# Nanobody variants against Arabidopsis HUA2

The target is ENHANCER OF AG-4 protein 2 (HUA2) from Arabidopsis thaliana.

Target sequence: EAAISRDAFEGMLETLSRTRESIGRATRLAIDCAKYGLASEVVELLIRKLESESHFHRKVDLFFLVDSITQHSHSQKGIAGASYVPTVQAALPRLLGAAAPPGTGASDNRRKCLKVLKLWLERKVFPESLLRRYIDDIRASG

Starting nanobody, numbered sequentially along the chain: EVQLVESGGGLVQPGGSLRLSCAASGFTFSSYRMSWVRQAPGKGLEWIGTIYSSGSTEYNPSLKSLVTISRDNSKNTLYLQMNSLRAEDTATYYCAAGPQDYDEQLESGYDYWGQGTTVTVSS

Computed backbone of the complex, before any changes:
Amino acid sequence: EAAISRDAFEGMLETLSRTRESIGRATRLAIDCAKYGLASEVVELLIRKLESESHFHRKVDLFFLVDSITQHSHSQKGIAGASYVPTVQAALPRLLGAAAPPGTGASDNRRKCLKVLKLWLERKVFPESLLRRYIDDIRASG
Amino acid sequence: EVQLVESGGGLVQPGGSLRLSCAASGFTFSSYRMSWVRQAPGKGLEWIGTIYSSGSTEYNPSLKSLVTISRDNSKNTLYLQMNSLRAEDTATYYCAAGPQDYDEQLESGYDYWGQGTTVTVSS
Repeated sequence: EAAISRDAFEGMLETLSRTRESIGRATRLAIDCAKYGLASEVVELLIRKLESESHFHRKVDLFFLVDSITQHSHSQKGIAGASYVPTVQAALPRLLGAAAPPGTGASDNRRKCLKVLKLWLERKVFPESLLRRYIDDIRASG
Repeated sequence: EVQLVESGGGLVQPGGSLRLSCAASGFTFSSYRMSWVRQAPGKGLEWIGTIYSSGSTEYNPSLKSLVTISRDNSKNTLYLQMNSLRAEDTATYYCAAGPQDYDEQLESGYDYWGQGTTVTVSS
């Protein structure tokens, strides 16, 4: 059961696209993984996929998946999906560092990640001071 | 002008079947994900299911065995087939259209909503 859910999620990442259909399916698989206590493994896999990804547009796809998982977890108070919020919060330095790196090739990445961070701020997904620090850091690196 | 117009509602006996239609105009129907949502009297909105431009479907697990969503992109029409109807299925049924792409808007609702068609399940 747990190994099947993890393998299904990992396979979905290989074909992930920037559509609501693709990201939604991957999000539901991630929520299923959390039901088996695998939230930390899912987040670590996402970090590693982001860090190893050479294509900037793919990094955006993966970060949008992080956003989808995070927002579903935030809205699902006290359910298995809620376990992602603290895990993602702890992972944000690595997630953002990989998804929104400095340099001229990643300017679109930084812009898109900034919009996500601002939405998280508006919806109070994470503490305000934390999000403002990351927003400032990304702005300074461009 | 964008329009979504539901039709096919009415009175039906328990155990019966009903097919609802949603005629779309004013936007590129084939580029949108389409959903059915219902609202029973005095209740909140309940998502029934979504059909993507690819034809893939996704359903509310509690309704999955009772409903089938389809679309005909050549006719700009969304359909909902409901079977084995019960009194608790009495509701106003809405179609809704939302974008296919995940972008900076992230968790979005629907850009367009129909006015609804009423289904009453009663003997």

All structures and binding effects described here are predicted by computation, and none is an experimental result.

## 1. p.Glu58Tyr

With p.Glu58Tyr in CDR2, the mutant scores about level with the starting nanobody, which remains the working design. Binder Glu58 forms a salt bridge with target Arg28, whereas tyrosine hydrogen-bonds to target Glu21 and Arg25. Binder Ser54 also loses its bond to Glu21, so the new contacts may simply offset the old.

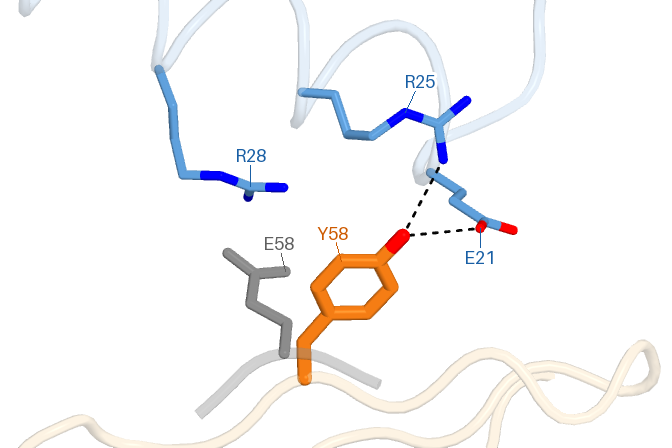
Close-up of p.Glu58Tyr, with the old side chain in gray, the new one in orange, and target Glu21, Arg25 and Arg28 in blue. In every panel, a dashed line is a polar contact in that particular model; the text counts only contacts that most of the models share.

## 2. p.Asp101His

The CDR3 substitution p.Asp101His leaves computed binding essentially unchanged and is not kept. The aspartate's backbone hydrogen-bonds to target Arg20, while histidine only grazes target Arg18, Thr19 and Arg20. A new backbone bond from binder Gln105 to Arg20 may compensate.

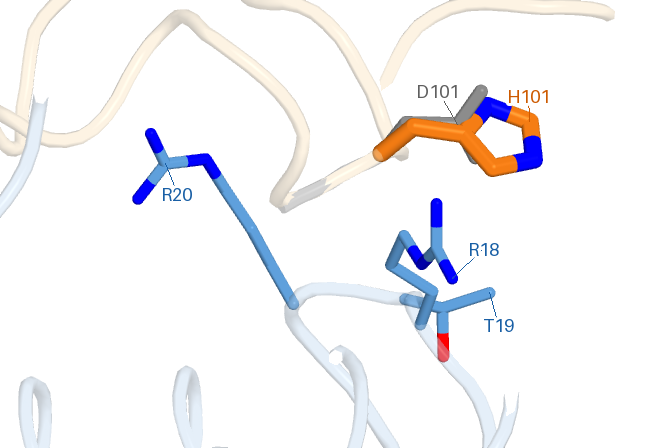
The site of p.Asp101His, with target Arg18, Thr19 and Arg20.

## 3. p.Asp103Glu

A slight predicted gain follows p.Asp103Glu in CDR3, and this mutant becomes the working design. Aspartate hardly reaches the target, but glutamate forms salt bridges with target Arg18 and Lys112 and rests against Phe64. The extra methylene appears to bring the carboxylate within range of these basic residues. Binder Glu104 gives up its own bridge to Lys112, which may limit the gain.

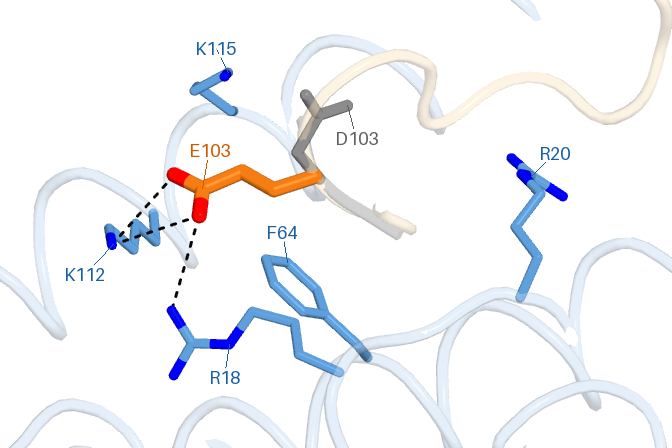
View of p.Asp103Glu with target Arg18, Arg20, Phe64, Lys112 and Lys115.

## 4. p.Leu106Glu and p.Glu107Tyr

Combining p.Leu106Glu and p.Glu107Tyr in CDR3 gives a mutant that scores far below the working design, and both are dropped. Beforehand, binder Leu106 lies against target Phe64, Lys115 and Val116, and binder Glu107 against target Leu119. Afterward, the nanobody cannot be placed reliably. A carboxylate would plausibly suit this largely nonpolar patch poorly, but the effects of the two substitutions cannot be separated.

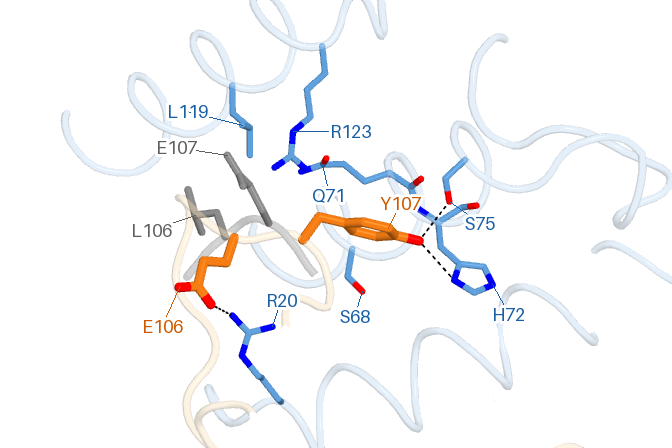
The p.Leu106Glu and p.Glu107Tyr pair, with target residues including Arg20, Gln71, Leu119 and Arg123.

## 5. p.Glu103Leu

On introducing p.Glu103Leu in CDR3, computed binding goes down sharply, so glutamate stays. The modelled complex is too uncertain to show new contacts. Leucine cannot replace the salt bridges to target Arg18 and Lys112, which suggests that charge matters more here than nonpolar contact with target Phe64.

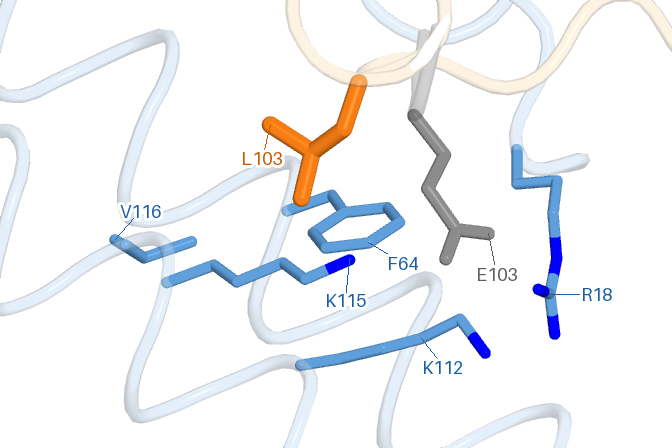
Close-up of p.Glu103Leu with target Arg18, Phe64, Lys112, Lys115 and Val116.

## 6. p.Asp101Ala

The CDR3 mutant p.Asp101Ala severely underperforms the working design in silico and is set aside. Binder Asp101 only brushes target Arg18 and Arg20, yet with alanine no dependable binding arrangement emerges. The contacts do not explain this. A polar residue may help shape the loop, which would fit the tolerance of histidine, although that was tested before position 103 changed.

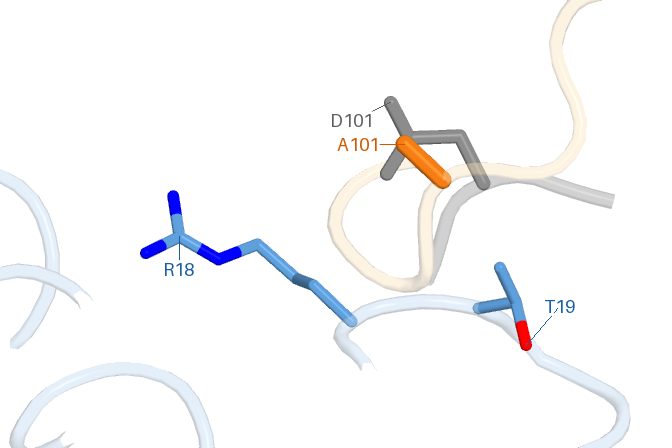
The site of p.Asp101Ala, with target Arg18 and Thr19.

## 7. p.Glu58Asp and p.Leu106Tyr

Together, p.Glu58Asp in CDR2 and p.Leu106Tyr in CDR3 bring a predicted loss, and the working design stands. The shorter acid retains the salt bridge to target Arg28. Tyrosine covers leucine's patch, extends to target Leu119 and hydrogen-bonds to target Asp67, but the position loses its backbone bonds to target Arg20 and Gln71. Binder Glu103 also loses its bridge to target Arg18. The larger ring may displace the loop, though neither substitution is tested alone.

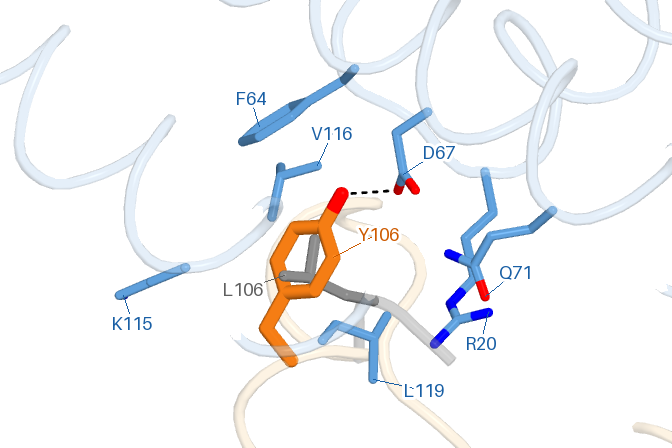
View of p.Leu106Tyr with target Arg20, Phe64, Asp67, Gln71, Lys115, Val116 and Leu119.

## 8. p.Asp101Trp and p.Tyr102Asn

The CDR3 pair p.Asp101Trp and p.Tyr102Asn causes a large predicted loss and is discarded. Binder Tyr102 nestles among target Arg18, Arg20, Ile23 and Phe64, hydrogen-bonding to Asp67 and the backbone of Ser68. The mutant has no trustworthy placement. Asparagine is probably too small to fill that site, but position 101 is also sensitive, so tryptophan may contribute.

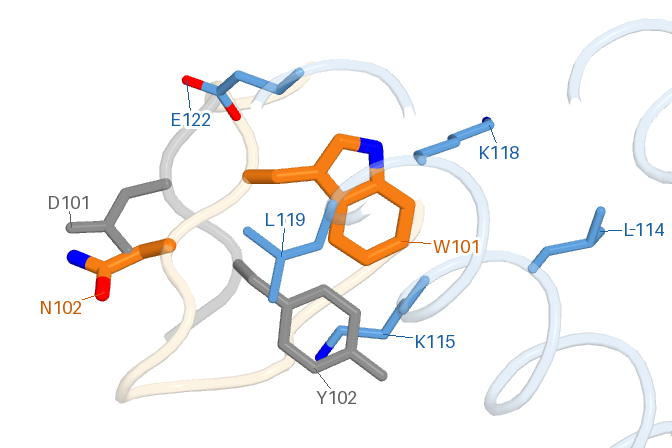
The p.Asp101Trp and p.Tyr102Asn pair, with the old binder laid onto the new pose and target Leu114, Lys115, Lys118, Leu119 and Glu122 drawn.

## 9. p.Glu58Asp and p.Gln100Thr

Carrying p.Glu58Asp in CDR2 and p.Gln100Thr in CDR3, this mutant scores above the working design and replaces it. Binder Asp58 keeps the salt bridge with target Arg28 and also presses against that residue. Binder Thr100 preserves glutamine's main-chain hydrogen bond to target Arg20. A snugger ion pair or a loop stiffened by the branched threonine could help, but the small contact changes do not settle which.

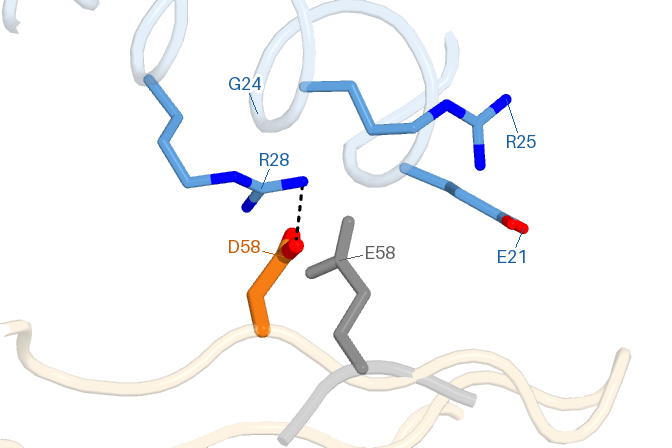
Close-up of p.Glu58Asp with target Glu21, Gly24, Arg25 and Arg28.

## 10. p.Ser54Lys

With p.Ser54Lys in CDR2, computed binding goes down, and serine is retained. Serine hydrogen-bonds to target Glu21, whereas lysine finds no lasting partner despite its complementary charge. The long side chain may fit this close approach poorly, or be repelled by the target's nearby arginines.

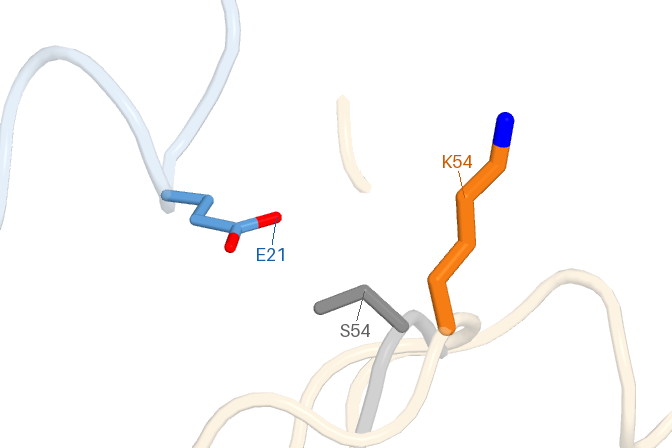
The site of p.Ser54Lys, with target Glu21.

## 11. p.Arg33Asp

The CDR1 mutant p.Arg33Asp outperforms the working design in silico and is carried forward. Binder Arg33 sits against target Arg20, holding like charges close together, while aspartate forms a salt bridge with it. Turning repulsion into attraction is the likely source of the gain. Binder Tyr52 and Gln105 also settle against Arg20, and binder Glu107 gains a salt bridge to target Lys115.

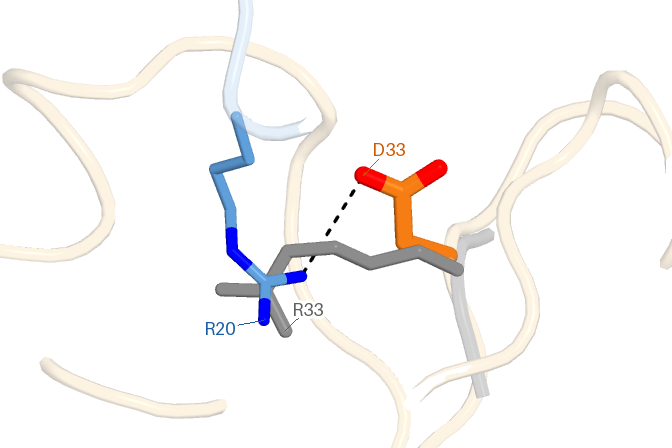
View of p.Arg33Asp with target Arg20.

## 12. p.Ser35Glu and p.Gln105Tyr

Pairing p.Ser35Glu in CDR1 with p.Gln105Tyr in CDR3 makes little predicted difference, and neither is adopted. Glutamate adds a salt bridge to target Arg20, which serine scarcely reaches, and tyrosine lies against that arginine as glutamine does. Binder Tyr52, however, loses contact with it. With binder Asp33 already paired to Arg20, another acid may have little to add.

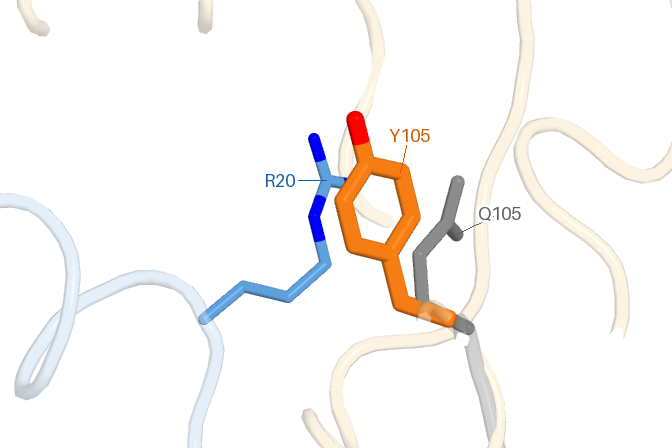
Close-up of p.Gln105Tyr with target Arg20.

## 13. p.Asp101Gln and p.Leu106His

After p.Asp101Gln and p.Leu106His in CDR3, the mutant scores far below the working design and is not kept. Position 101 remains marginal to the interface, but histidine meets target Gln71 and His72 where leucine meets Phe64. The nanobody shifts, breaking the bridge from binder Asp33 to target Arg20 and loosening the fit of binder Glu103 against target Phe64 and Lys112. This rearrangement probably underlies the loss, and either substitution could drive it.

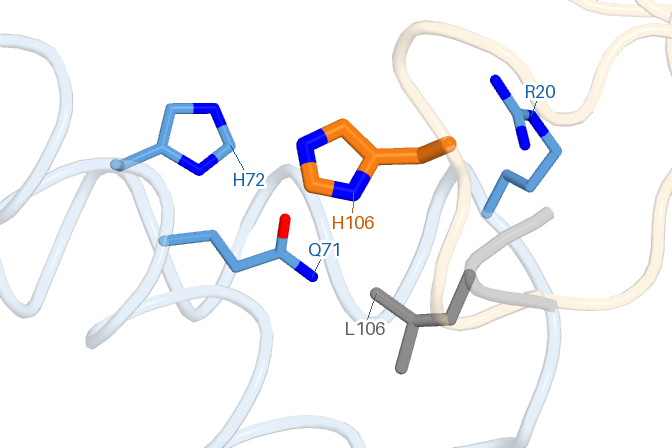
The p.Leu106His substitution, with the old binder laid onto the new pose and target Arg20, Gln71 and His72 drawn.

## 14. p.Ser54Gly and p.Gln105Phe

With p.Ser54Gly in CDR2 and p.Gln105Phe in CDR3, computed binding goes up greatly, and both enter the working design. Glycine bonds to target Glu21 through its backbone in place of serine's side chain, and binder Ser56 adds a backbone bond there. Phenylalanine takes over glutamine's contact with target Arg20, against which binder Asp33 now also rests. Glycine may let CDR2 approach more closely, and an aromatic face suits arginine's flat, charged group, but the gain can only be assigned to the pair.

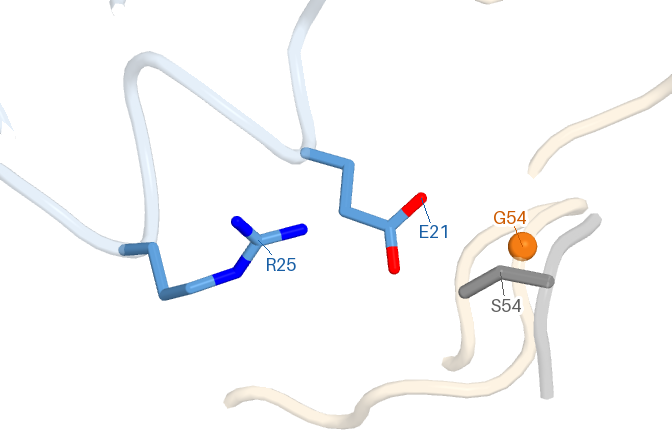
The site of p.Ser54Gly, with target Glu21 and Arg25.

## 15. p.Tyr52His and p.Gly98Glu

Substituting p.Tyr52His in CDR2 and p.Gly98Glu in CDR3 produces a large predicted loss, leaving the working design as it is. Binder Tyr52 lies across target Arg20 and Glu21, and binder Gly98 just skims Arg20. The mutant's contacts cannot be modelled reliably. Histidine offers a smaller ring, and glutamate may crowd the base of CDR3, so either could be responsible.

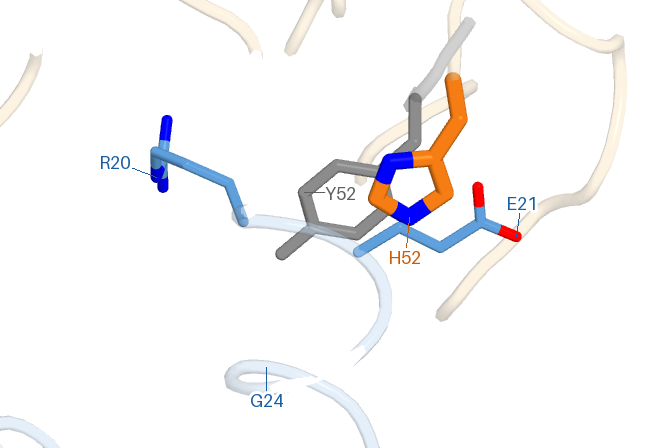
View of p.Tyr52His with target Arg20, Glu21 and Gly24.

## 16. p.Thr57Glu

The CDR2 mutant p.Thr57Glu roughly matches the working design in silico and is not carried forward. Both residues hydrogen-bond to target Arg28 through the backbone, which probably explains why the side chain matters little. An added contact between binder Ser56 and target Glu21 brings no evident benefit.

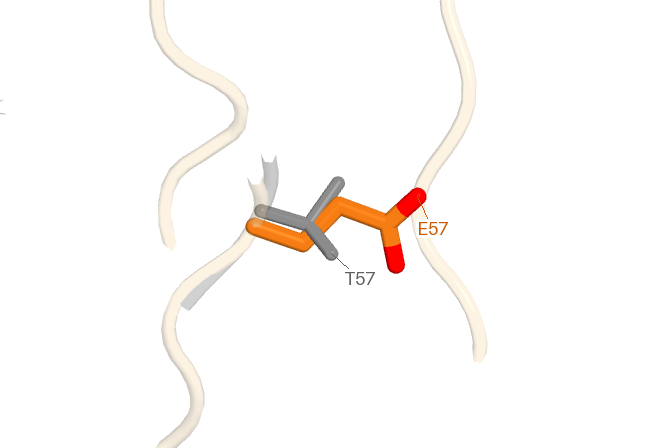
Close-up of p.Thr57Glu, with no target residue near enough to be drawn.

## 17. p.Tyr102Asp

For p.Tyr102Asp in CDR3, computed binding goes down steeply, and tyrosine stays. No credible complex is predicted with aspartate. It lacks the ring that fits against target Ile23 and Phe64, and it would bring a negative charge toward target Asp67, tyrosine's hydrogen-bond partner. This single substitution supports a role for binder Tyr102 as an anchor.

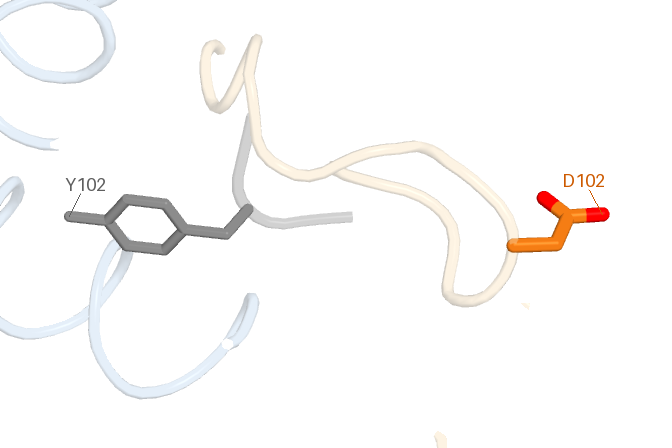
The p.Tyr102Asp substitution, with the old binder laid onto the new pose and no target residue near enough to be drawn.

## The final design

The best design overall is mutant 14, which carries p.Arg33Asp, p.Ser54Gly, p.Glu58Asp, p.Gln100Thr, p.Asp103Glu and p.Gln105Phe. It scores far above the starting nanobody, and its interface is predicted with confidence.

Final sequence: EVQLVESGGGLVQPGGSLRLSCAASGFTFSSYDMSWVRQAPGKGLEWIGTIYSGGSTDYNPSLKSLVTISRDNSKNTLYLQMNSLRAEDTATYYCAAGPTDYEEFLESGYDYWGQGTTVTVSS

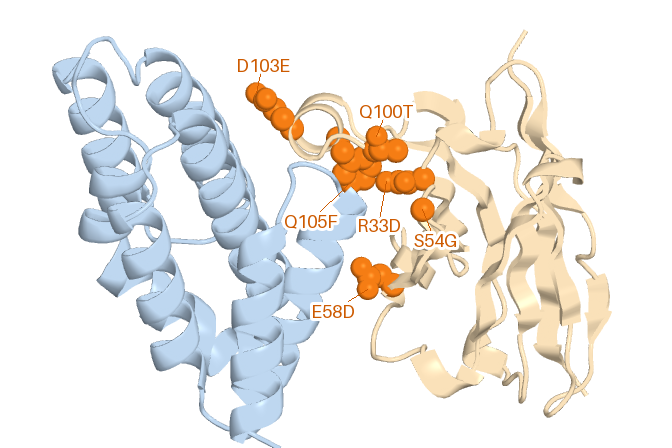
The whole final complex, with the target in pale blue, the binder in pale orange, and side chains that differ from the start as orange spheres.

## What the predictions favor against HUA2

The predictions favor acidic side chains that reach specific partners on this basic, mostly helical surface. Binder Asp33 pairs with target Arg20, Asp58 with target Arg28, Glu103 with target Arg18, Lys112 and Lys115, and Glu107 with target Lys115. Single substitutions support the choices at positions 33 and 103. Mutants with a further acid at binder position 35 or 57 show no predicted gain.

They also favor aromatic and nonpolar contacts among these charges. Binder Tyr102 fills the site by target Ile23 and Phe64 while bonding to Asp67 and Ser68. Binder Tyr52 and Phe105 lie against target Arg20, and binder Leu106 meets target Leu119. Near target Glu21, a small residue at binder position 54 is preferred, although Gly54 is tested only together with Phe105. Binder Thr57, Pro99 and Thr100 contribute through their backbones.

The changes to avoid are a positive charge at binder position 33 or 54, replacing the acid at 103 with leucine, and removing the ring at 102. Alanine at 101 is also disfavored, despite that position's minimal contact. Every mutant that replaces Leu106 with a charged, polar or larger residue underperforms in silico, as does the one altering Tyr52 and Gly98, but these are all double mutants, so those warnings are less certain.